# Mutating a nanobody against a bacterial carrier protein

Target, a bacterial carrier domain-containing protein (possibly one domain of it): MSLLNKVLAILDRELNLQGKAMAFTEETKLRDSLPQLDSMAIVNVVTTLEERFGFEFPEDQLDGAIFETVGTLLSCLNHLLPNEPNNGAAA

Starting nanobody: QLQLVESGGGLVQAGGSMRLSCAASGFIGRALVGWHRQAPGKQRELVAKIFRRLKFYDDSVKGRFTISRDNTKNTVYLQMNSLKVEDTAVYYCAAAIRRGSINTEYWGQGTQVTVSS

Folding the sequences together gives this model.
Amino acid sequence: MSLLNKVLAILDRELNLQGKAMAFTEETKLRDSLPQLDSMAIVNVVTTLEERFGFEFPEDQLDGAIFETVGTLLSCLNHLLPNEPNNGAAA
Amino acid sequence: QLQLVESGGGLVQAGGSMRLSCAASGFIGRALVGWHRQAPGKQRELVAKIFRRLKFYDDSVKGRFTISRDNTKNTVYLQMNSLKVEDTAVYYCAAAIRRGSINTEYWGQGTQVTVSS
């Protein structure tokens, strides 16, 4: 499963979107467009992302800009995640 | 369990400034911590929340209030500037901590803020 689809599934579950998130694209706006993305939803999404992908957001990179679109969130994750383990790297 | 103690409230003139403190008995650096307020005869309403470096404000206080955190002191602050009479309320600190799939809320006892014209 692609990173995009994994992120969409997390958004769908944590925001209770009942499958609607699976139709999102990288251009889909999150903040200001999804009233379900309140402060607690952001906590849940961040915590689940960290748990599922085994990383921690650096304190200075967790700001509101990463939640502007699906694409901004995905770009942030791509910069923070280790490479997929296909060459024997830990993580 | 986690205890939250608010301080810094009191009487202030309209247009003035005040800083509230919320001291926690344990580590809150990864908690969602916030301030709510309740005026007499009104429902409790959100003022501001902080999660890590993410800050959330009610529209009525944006540009006037600033929430911040000092993890070395386990304390969250609310800096209130340009105070108005309608800011008069009891201000409560609250923390939400996620443990597994369960979020638990903790509340302080409140501190009175009175803004006189």

The site on the target has two parts. A helix from Ser39 to Glu50 displays hydrophobic side chains, and a neighbouring stretch from Glu56 to Asp63 mixes acidic residues with Phe57 and Leu62. Numbering runs sequentially along each chain and follows no antibody scheme.

All structures and outcomes here are computed, and none is measured in a lab. Each candidate is made from the best design so far, called the template, and compared with it.

1. Q: Binder Phe51, in CDR2, rests against target Val43 and Val46. After Phe51 to Ile, is the binder predicted to attach better? A: No, far less well, and the template stays. The variant has no reliable placement on the target. A shorter, branched side chain probably cannot cover the valines as the ring does.

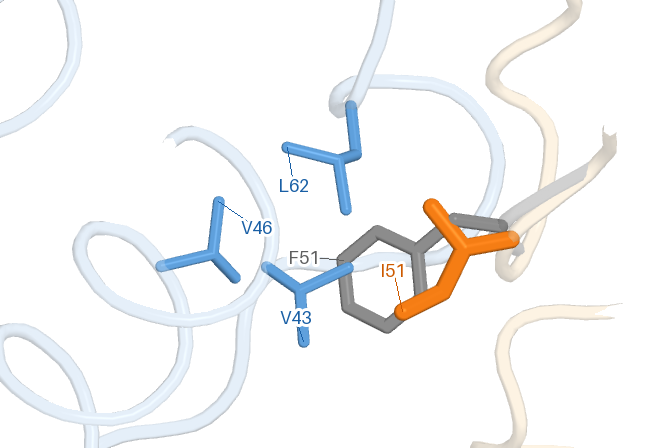
Phe51 to Ile, overlaid on the template's pose, with the old side chain gray, the new one orange, and target Val43, Val46 and Leu62 blue. Each close-up shows one of several predicted models, with close polar atoms joined by dashes; the text counts only contacts that most of the models share.

2. Q: In CDR2, Arg52 forms a salt bridge with target Glu50 and touches Leu62, while binder Leu54 meets target Leu62 and Asp63. How does Arg52 to Phe with Leu54 to Val stack up on predicted binding? A: Ahead, and both mutations enter the template. Phe52 lies against target Phe57, Pro58, Glu59 and Leu62, and Val54 adds target Gly64 to the old contacts. Binder Arg53 gains a backbone hydrogen bond to target Leu62, though binder Arg30 loses its salt bridge to target Glu56. A closer fit along the loop probably outweighs such losses, but this candidate cannot separate the two mutations.

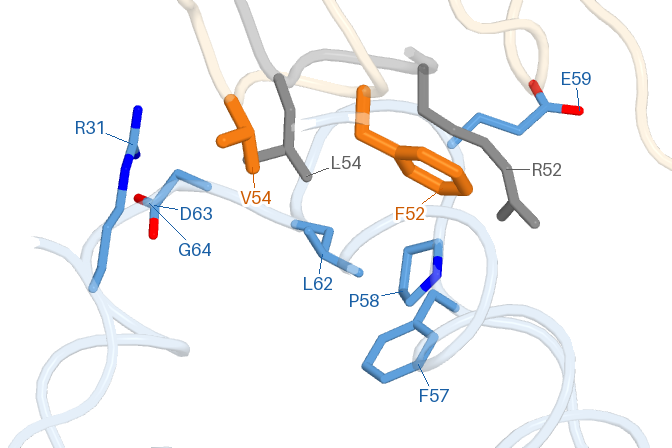
Arg52 to Phe and Leu54 to Val, with target Phe57, Pro58, Glu59, Leu62, Asp63 and Gly64.

3. Q: Binder Phe52 now spans target Phe57, Pro58, Glu59 and Leu62. Good or bad for predicted binding: Phe52 to Arg, keeping Val54? A: Bad, so Phe52 stays. Arginine recovers the salt bridge to target Glu50 but keeps only Leu62 of the ring's partners, and binder Val54 loses touch with that leucine. This reversal isolates position 52 and suggests that covering the loop is worth more than pairing charges.

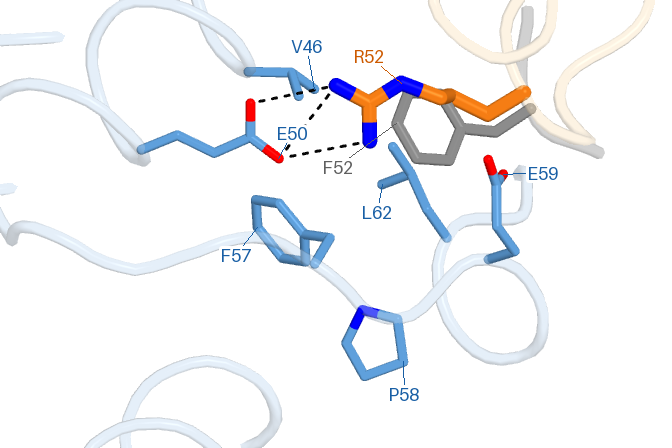
Phe52 to Arg, beside target Glu50, Phe57, Pro58, Glu59 and Leu62.

4. Q: Phe52 to Lys replaces the same loop-covering ring with another positive side chain. Is the binder expected to attach better? A: No, far less well, and the template holds. Lysine also pairs with target Glu50 and touches Leu62, while binder Phe51 loses target Ile42. Again, a salt bridge seems a poor trade for the ring's broad contact.

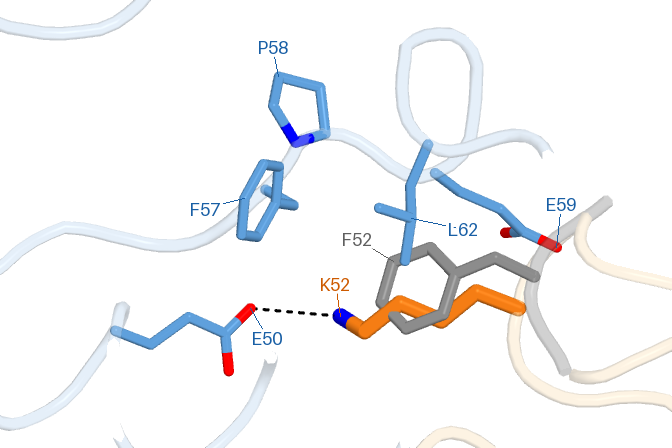
Phe52 to Lys, with target Glu50, Phe57, Pro58, Glu59 and Leu62.

5. Q: Binder Phe51 now sits on target Ile42, Val43 and Val46. How does Phe51 to Leu compare with the template on modelled binding? A: Far behind, and it is dropped. No dependable bound arrangement emerges. Leucine is hydrophobic too, so the helix probably calls for the ring's size or flatness as well.

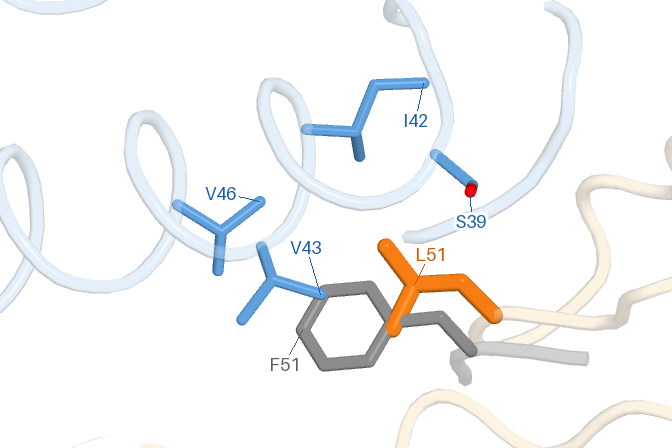
Phe51 to Leu, near target Ser39, Ile42, Val43 and Val46.

6. Q: Arg30, in CDR1, pairs with target Glu50 and hydrogen-bonds to the backbone of Phe57, in the loop that binder Phe52 covers. Good or bad for predicted binding: Arg30 to Ser with Phe52 to Asn? A: Very bad, and neither is kept. The binder's position becomes uncertain. Two small polar residues probably sacrifice both charge pairing and nonpolar contact, though each one's share is unknown.

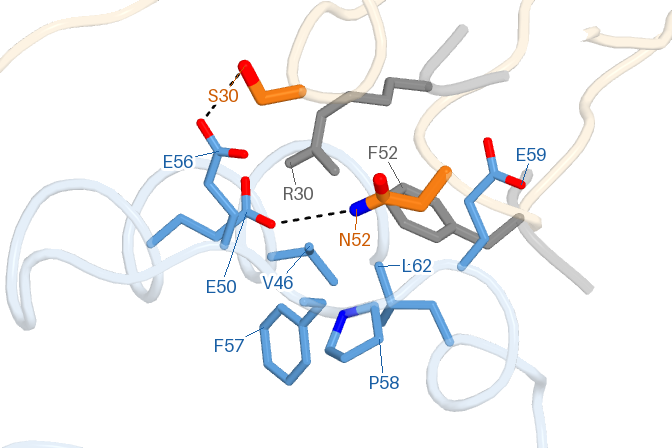
Arg30 to Ser and Phe52 to Asn, with target Glu50, Glu56, Phe57 and Leu62.

7. Q: Phe51 to Met puts a flexible chain where the binder's ring meets target Ile42, Val43 and Val46. Does predicted attachment improve? A: No, it falls sharply, so Phe51 remains. The variant cannot be placed with confidence. Methionine has reach, but apparently cannot stand in for a rigid aromatic face.

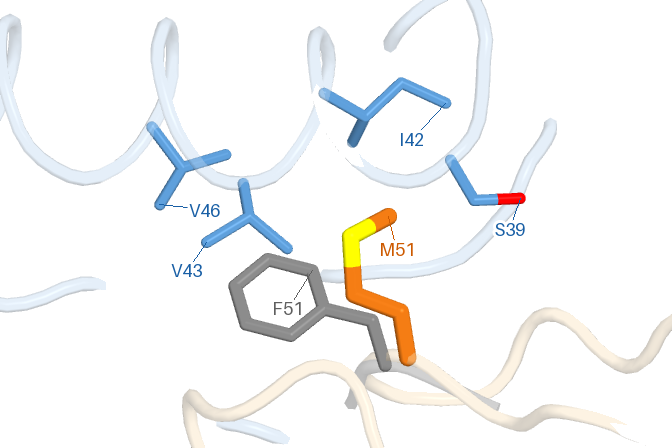
Phe51 to Met, beside target Ser39, Ile42, Val43 and Val46.

8. Q: Binder Arg30 reaches both target Glu50 and the Phe57 backbone. How does Arg30 to His stack up on computed binding? A: Behind the template, which keeps arginine. Histidine hydrogen-bonds to Glu50, but the salt bridge and backbone bond disappear. Being shorter and mostly neutral, it probably suits this acidic edge less well.

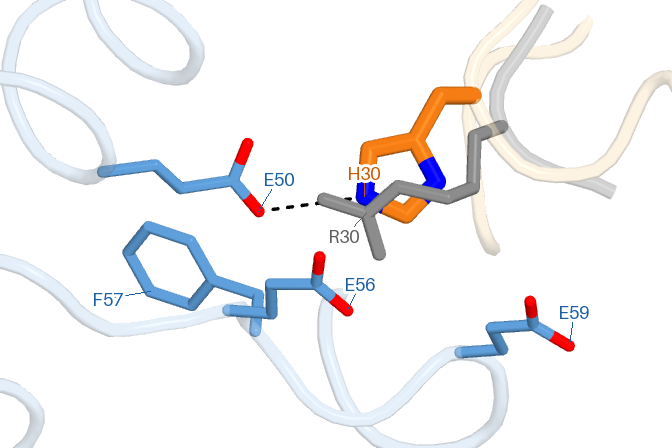
Arg30 to His, with target Glu50, Glu56, Phe57 and Glu59.

9. Q: Next to loop-covering Phe52, binder Arg53 touches target Asp60 and Asp63 and bonds backbone to backbone with Leu62. Good or bad for predicted binding: Phe52 to Leu with Arg53 to Lys? A: Very bad, and the template stands. Lys53 preserves those contacts, while Leu52 holds target Glu59 and Leu62 but loses Phe57 and Pro58. That points toward the missing ring, without clearing the lysine.

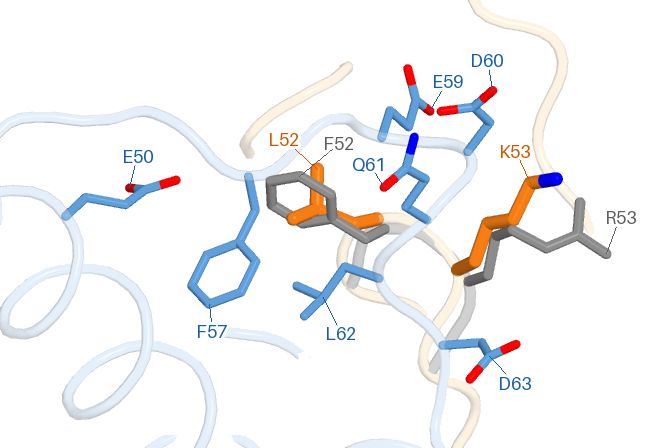
Phe52 to Leu and Arg53 to Lys, with target Phe57, Glu59, Asp60, Leu62 and Asp63.

10. Q: Phe56, in CDR2, leans on target Ser39 and Ile42. After Phe56 to Ile, is the binder predicted to attach better? A: No, much less well, so the mutation is discarded. There is no trustworthy pose to inspect. Plausibly, isoleucine is too short to cover the start of the helix.

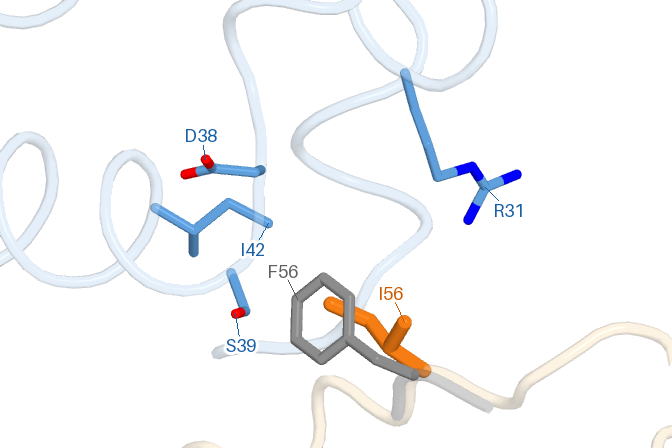
Phe56 to Ile, near target Arg31, Asp38, Ser39 and Ile42.

11. Q: Binder Val54 nestles against target Leu62, Asp63 and Gly64. Where does Val54 to Tyr rank on predicted binding? A: Far behind, and valine stays. The variant finds no convincing position on the target. Both leucine and valine fit here, so tyrosine may simply be too bulky.

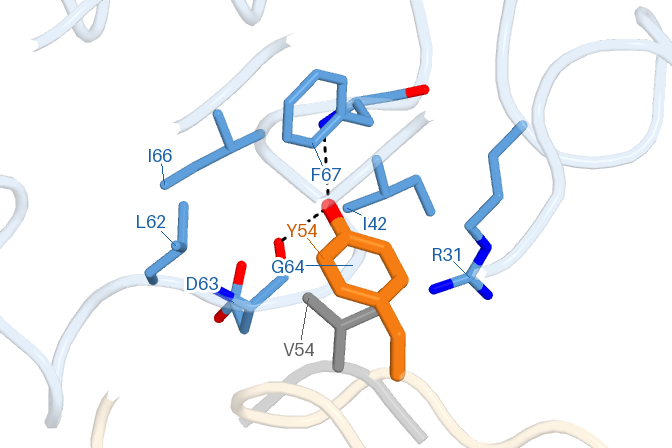
Val54 to Tyr, with target Arg31, Ile42, Leu62, Asp63 and Gly64.

12. Q: Ala96, in CDR3, makes no consistent contact with the target. Good or bad for predicted binding: Ala96 to Thr? A: Good, and Thr96 joins the template. It touches target Met40, suggesting that the slightly larger side chain closes a gap beside the helix.

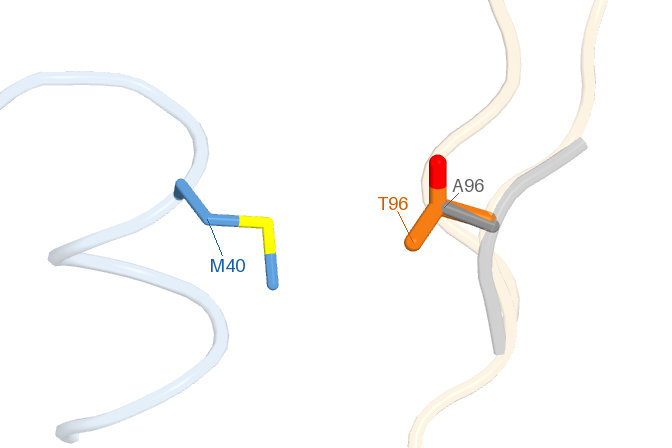
Ala96 to Thr, beside target Met40.

13. Q: Binder Phe52 covers the target loop, and Arg98, in CDR3, hydrogen-bonds to target Asn44 and lies against it and Thr47. Do Phe52 to Trp and Arg98 to His improve predicted attachment? A: No, it is far weaker, and neither carries forward. Trp52 contacts target Val46, Phe57 and Leu62 but leaves Pro58 and Glu59. His98 touches only target Val43. The shifted ring, the lost hydrogen bond or both could be responsible.

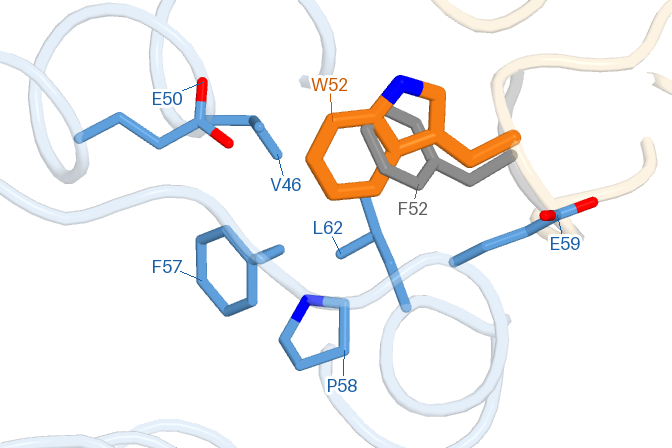
Phe52 to Trp, with target Val46, Phe57, Pro58, Glu59 and Leu62.

14. Q: Arg98 to Lys keeps a positive charge where the binder meets target Asn44 and Thr47. How does it stack up on modelled binding? A: Ahead, and it becomes the template. Lys98 retains the Asn44 hydrogen bond and the Thr47 contact and adds target Val43, while binder Thr96 loses target Met40. Lysine's slimmer chain may lie better along the helix, though this exchange of contacts does not fully explain the gain.

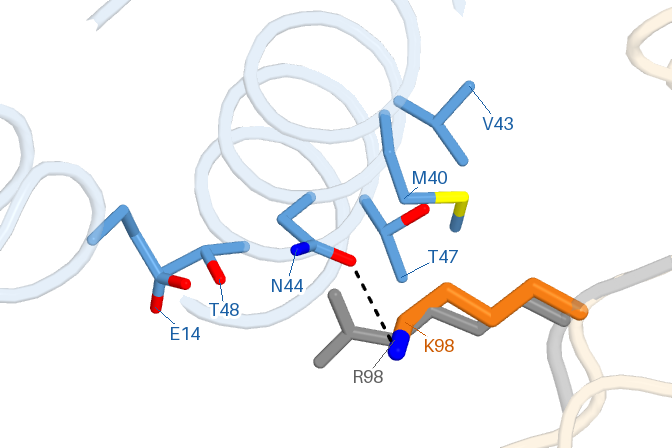
Arg98 to Lys, with target Met40, Val43, Asn44 and Thr47.

15. Q: In CDR2, Lys49 hydrogen-bonds to target Ser39, and binder Phe56 touches target Ser39 and Ile42. Good or bad for predicted binding: Lys49 to Tyr with Phe56 to Thr? A: Very bad, so both are dropped. Tyr49 touches Ser39 without the hydrogen bond, and Thr56 trades its helix contacts for a hydrogen bond to target Arg31. Losing the ring probably hurts, as in candidate 10, but Tyr49 may contribute too.

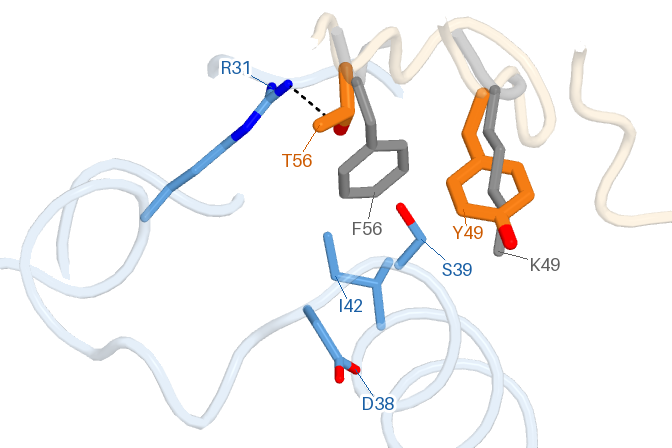
Lys49 to Tyr and Phe56 to Thr, with target Arg31, Asp38, Ser39 and Ile42.

16. Q: Binder Phe51 still covers target Ile42, Val43 and Val46. With Thr96 and Lys98 in place, is Phe51 to Leu expected to improve attachment? A: No, it is far worse, and the template is unchanged. Leucine reaches Ile42 and Val43 but misses Val46. Binder Thr96 regains target Met40, yet binder Phe52 loses target Phe57 and Pro58, hinting that the ring at 51 also helps seat its neighbour.

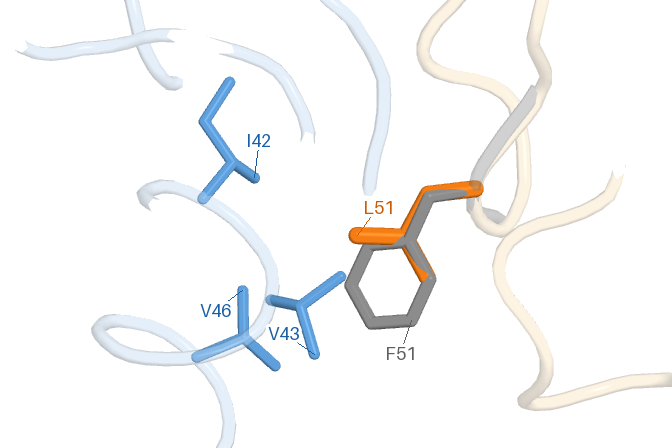
Phe51 to Leu, against target Ile42, Val43 and Val46.

17. Q: Lys55, in CDR2, hydrogen-bonds through its backbone to target Arg31, while Arg99, in CDR3, has no lasting target contact. How does Lys55 to Thr with Arg99 to Thr compare on predicted binding? A: Roughly level, so the template stays. Thr55 keeps the backbone bond, and Thr99 also lacks a steady partner. Neither side chain seems to contribute much.

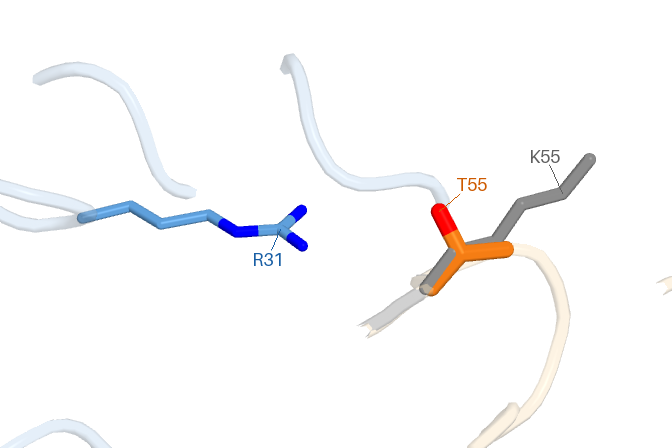
Lys55 to Thr, beside target Arg31.

The best design overall is candidate 14, which carries Arg52 to Phe, Leu54 to Val, Ala96 to Thr and Arg98 to Lys. Its predicted binding is far better than the starting nanobody's, and its interface is modelled with confidence.

Final nanobody: QLQLVESGGGLVQAGGSMRLSCAASGFIGRALVGWHRQAPGKQRELVAKIFFRVKFYDDSVKGRFTISRDNTKNTVYLQMNSLKVEDTAVYYCAATIKRGSINTEYWGQGTQVTVSS

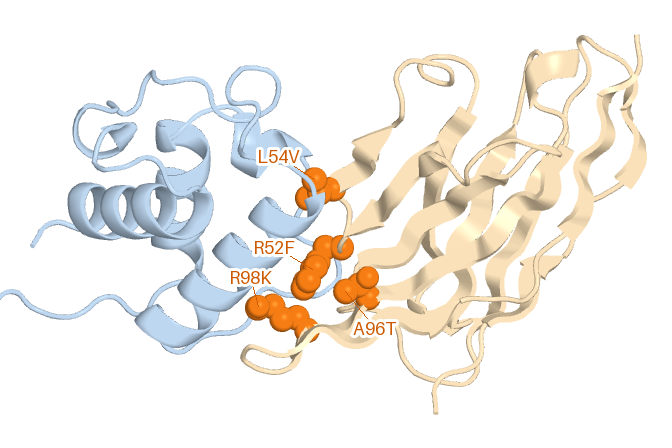
The whole final complex, with the target pale blue, the binder pale orange and the side chains that differ from the start as orange spheres.

Against this target, the predictions favor a CDR2 built around three phenylalanines. Phe51 covers target Ile42, Val43 and Val46, Phe56 meets target Ser39 and Ile42, and Phe52 spreads over the target loop at Phe57, Pro58, Glu59 and Leu62. Binder position 54 suits a modest aliphatic residue such as valine.

Around that core, they favor arginine at binder position 30 to pair with target Glu50, lysine at 98 beside target Val43, Asn44 and Thr47, and threonine over alanine at 96, although its contact does not persist. Binder Lys49 and the backbones of residues 53 and 55 supply further hydrogen bonds.

The predictions argue against swapping the phenylalanines for aliphatic or polar residues, or putting a bulky ring at position 54. Even beside so many acidic residues, a positive charge at binder position 52 is predicted to bind less well than phenylalanine.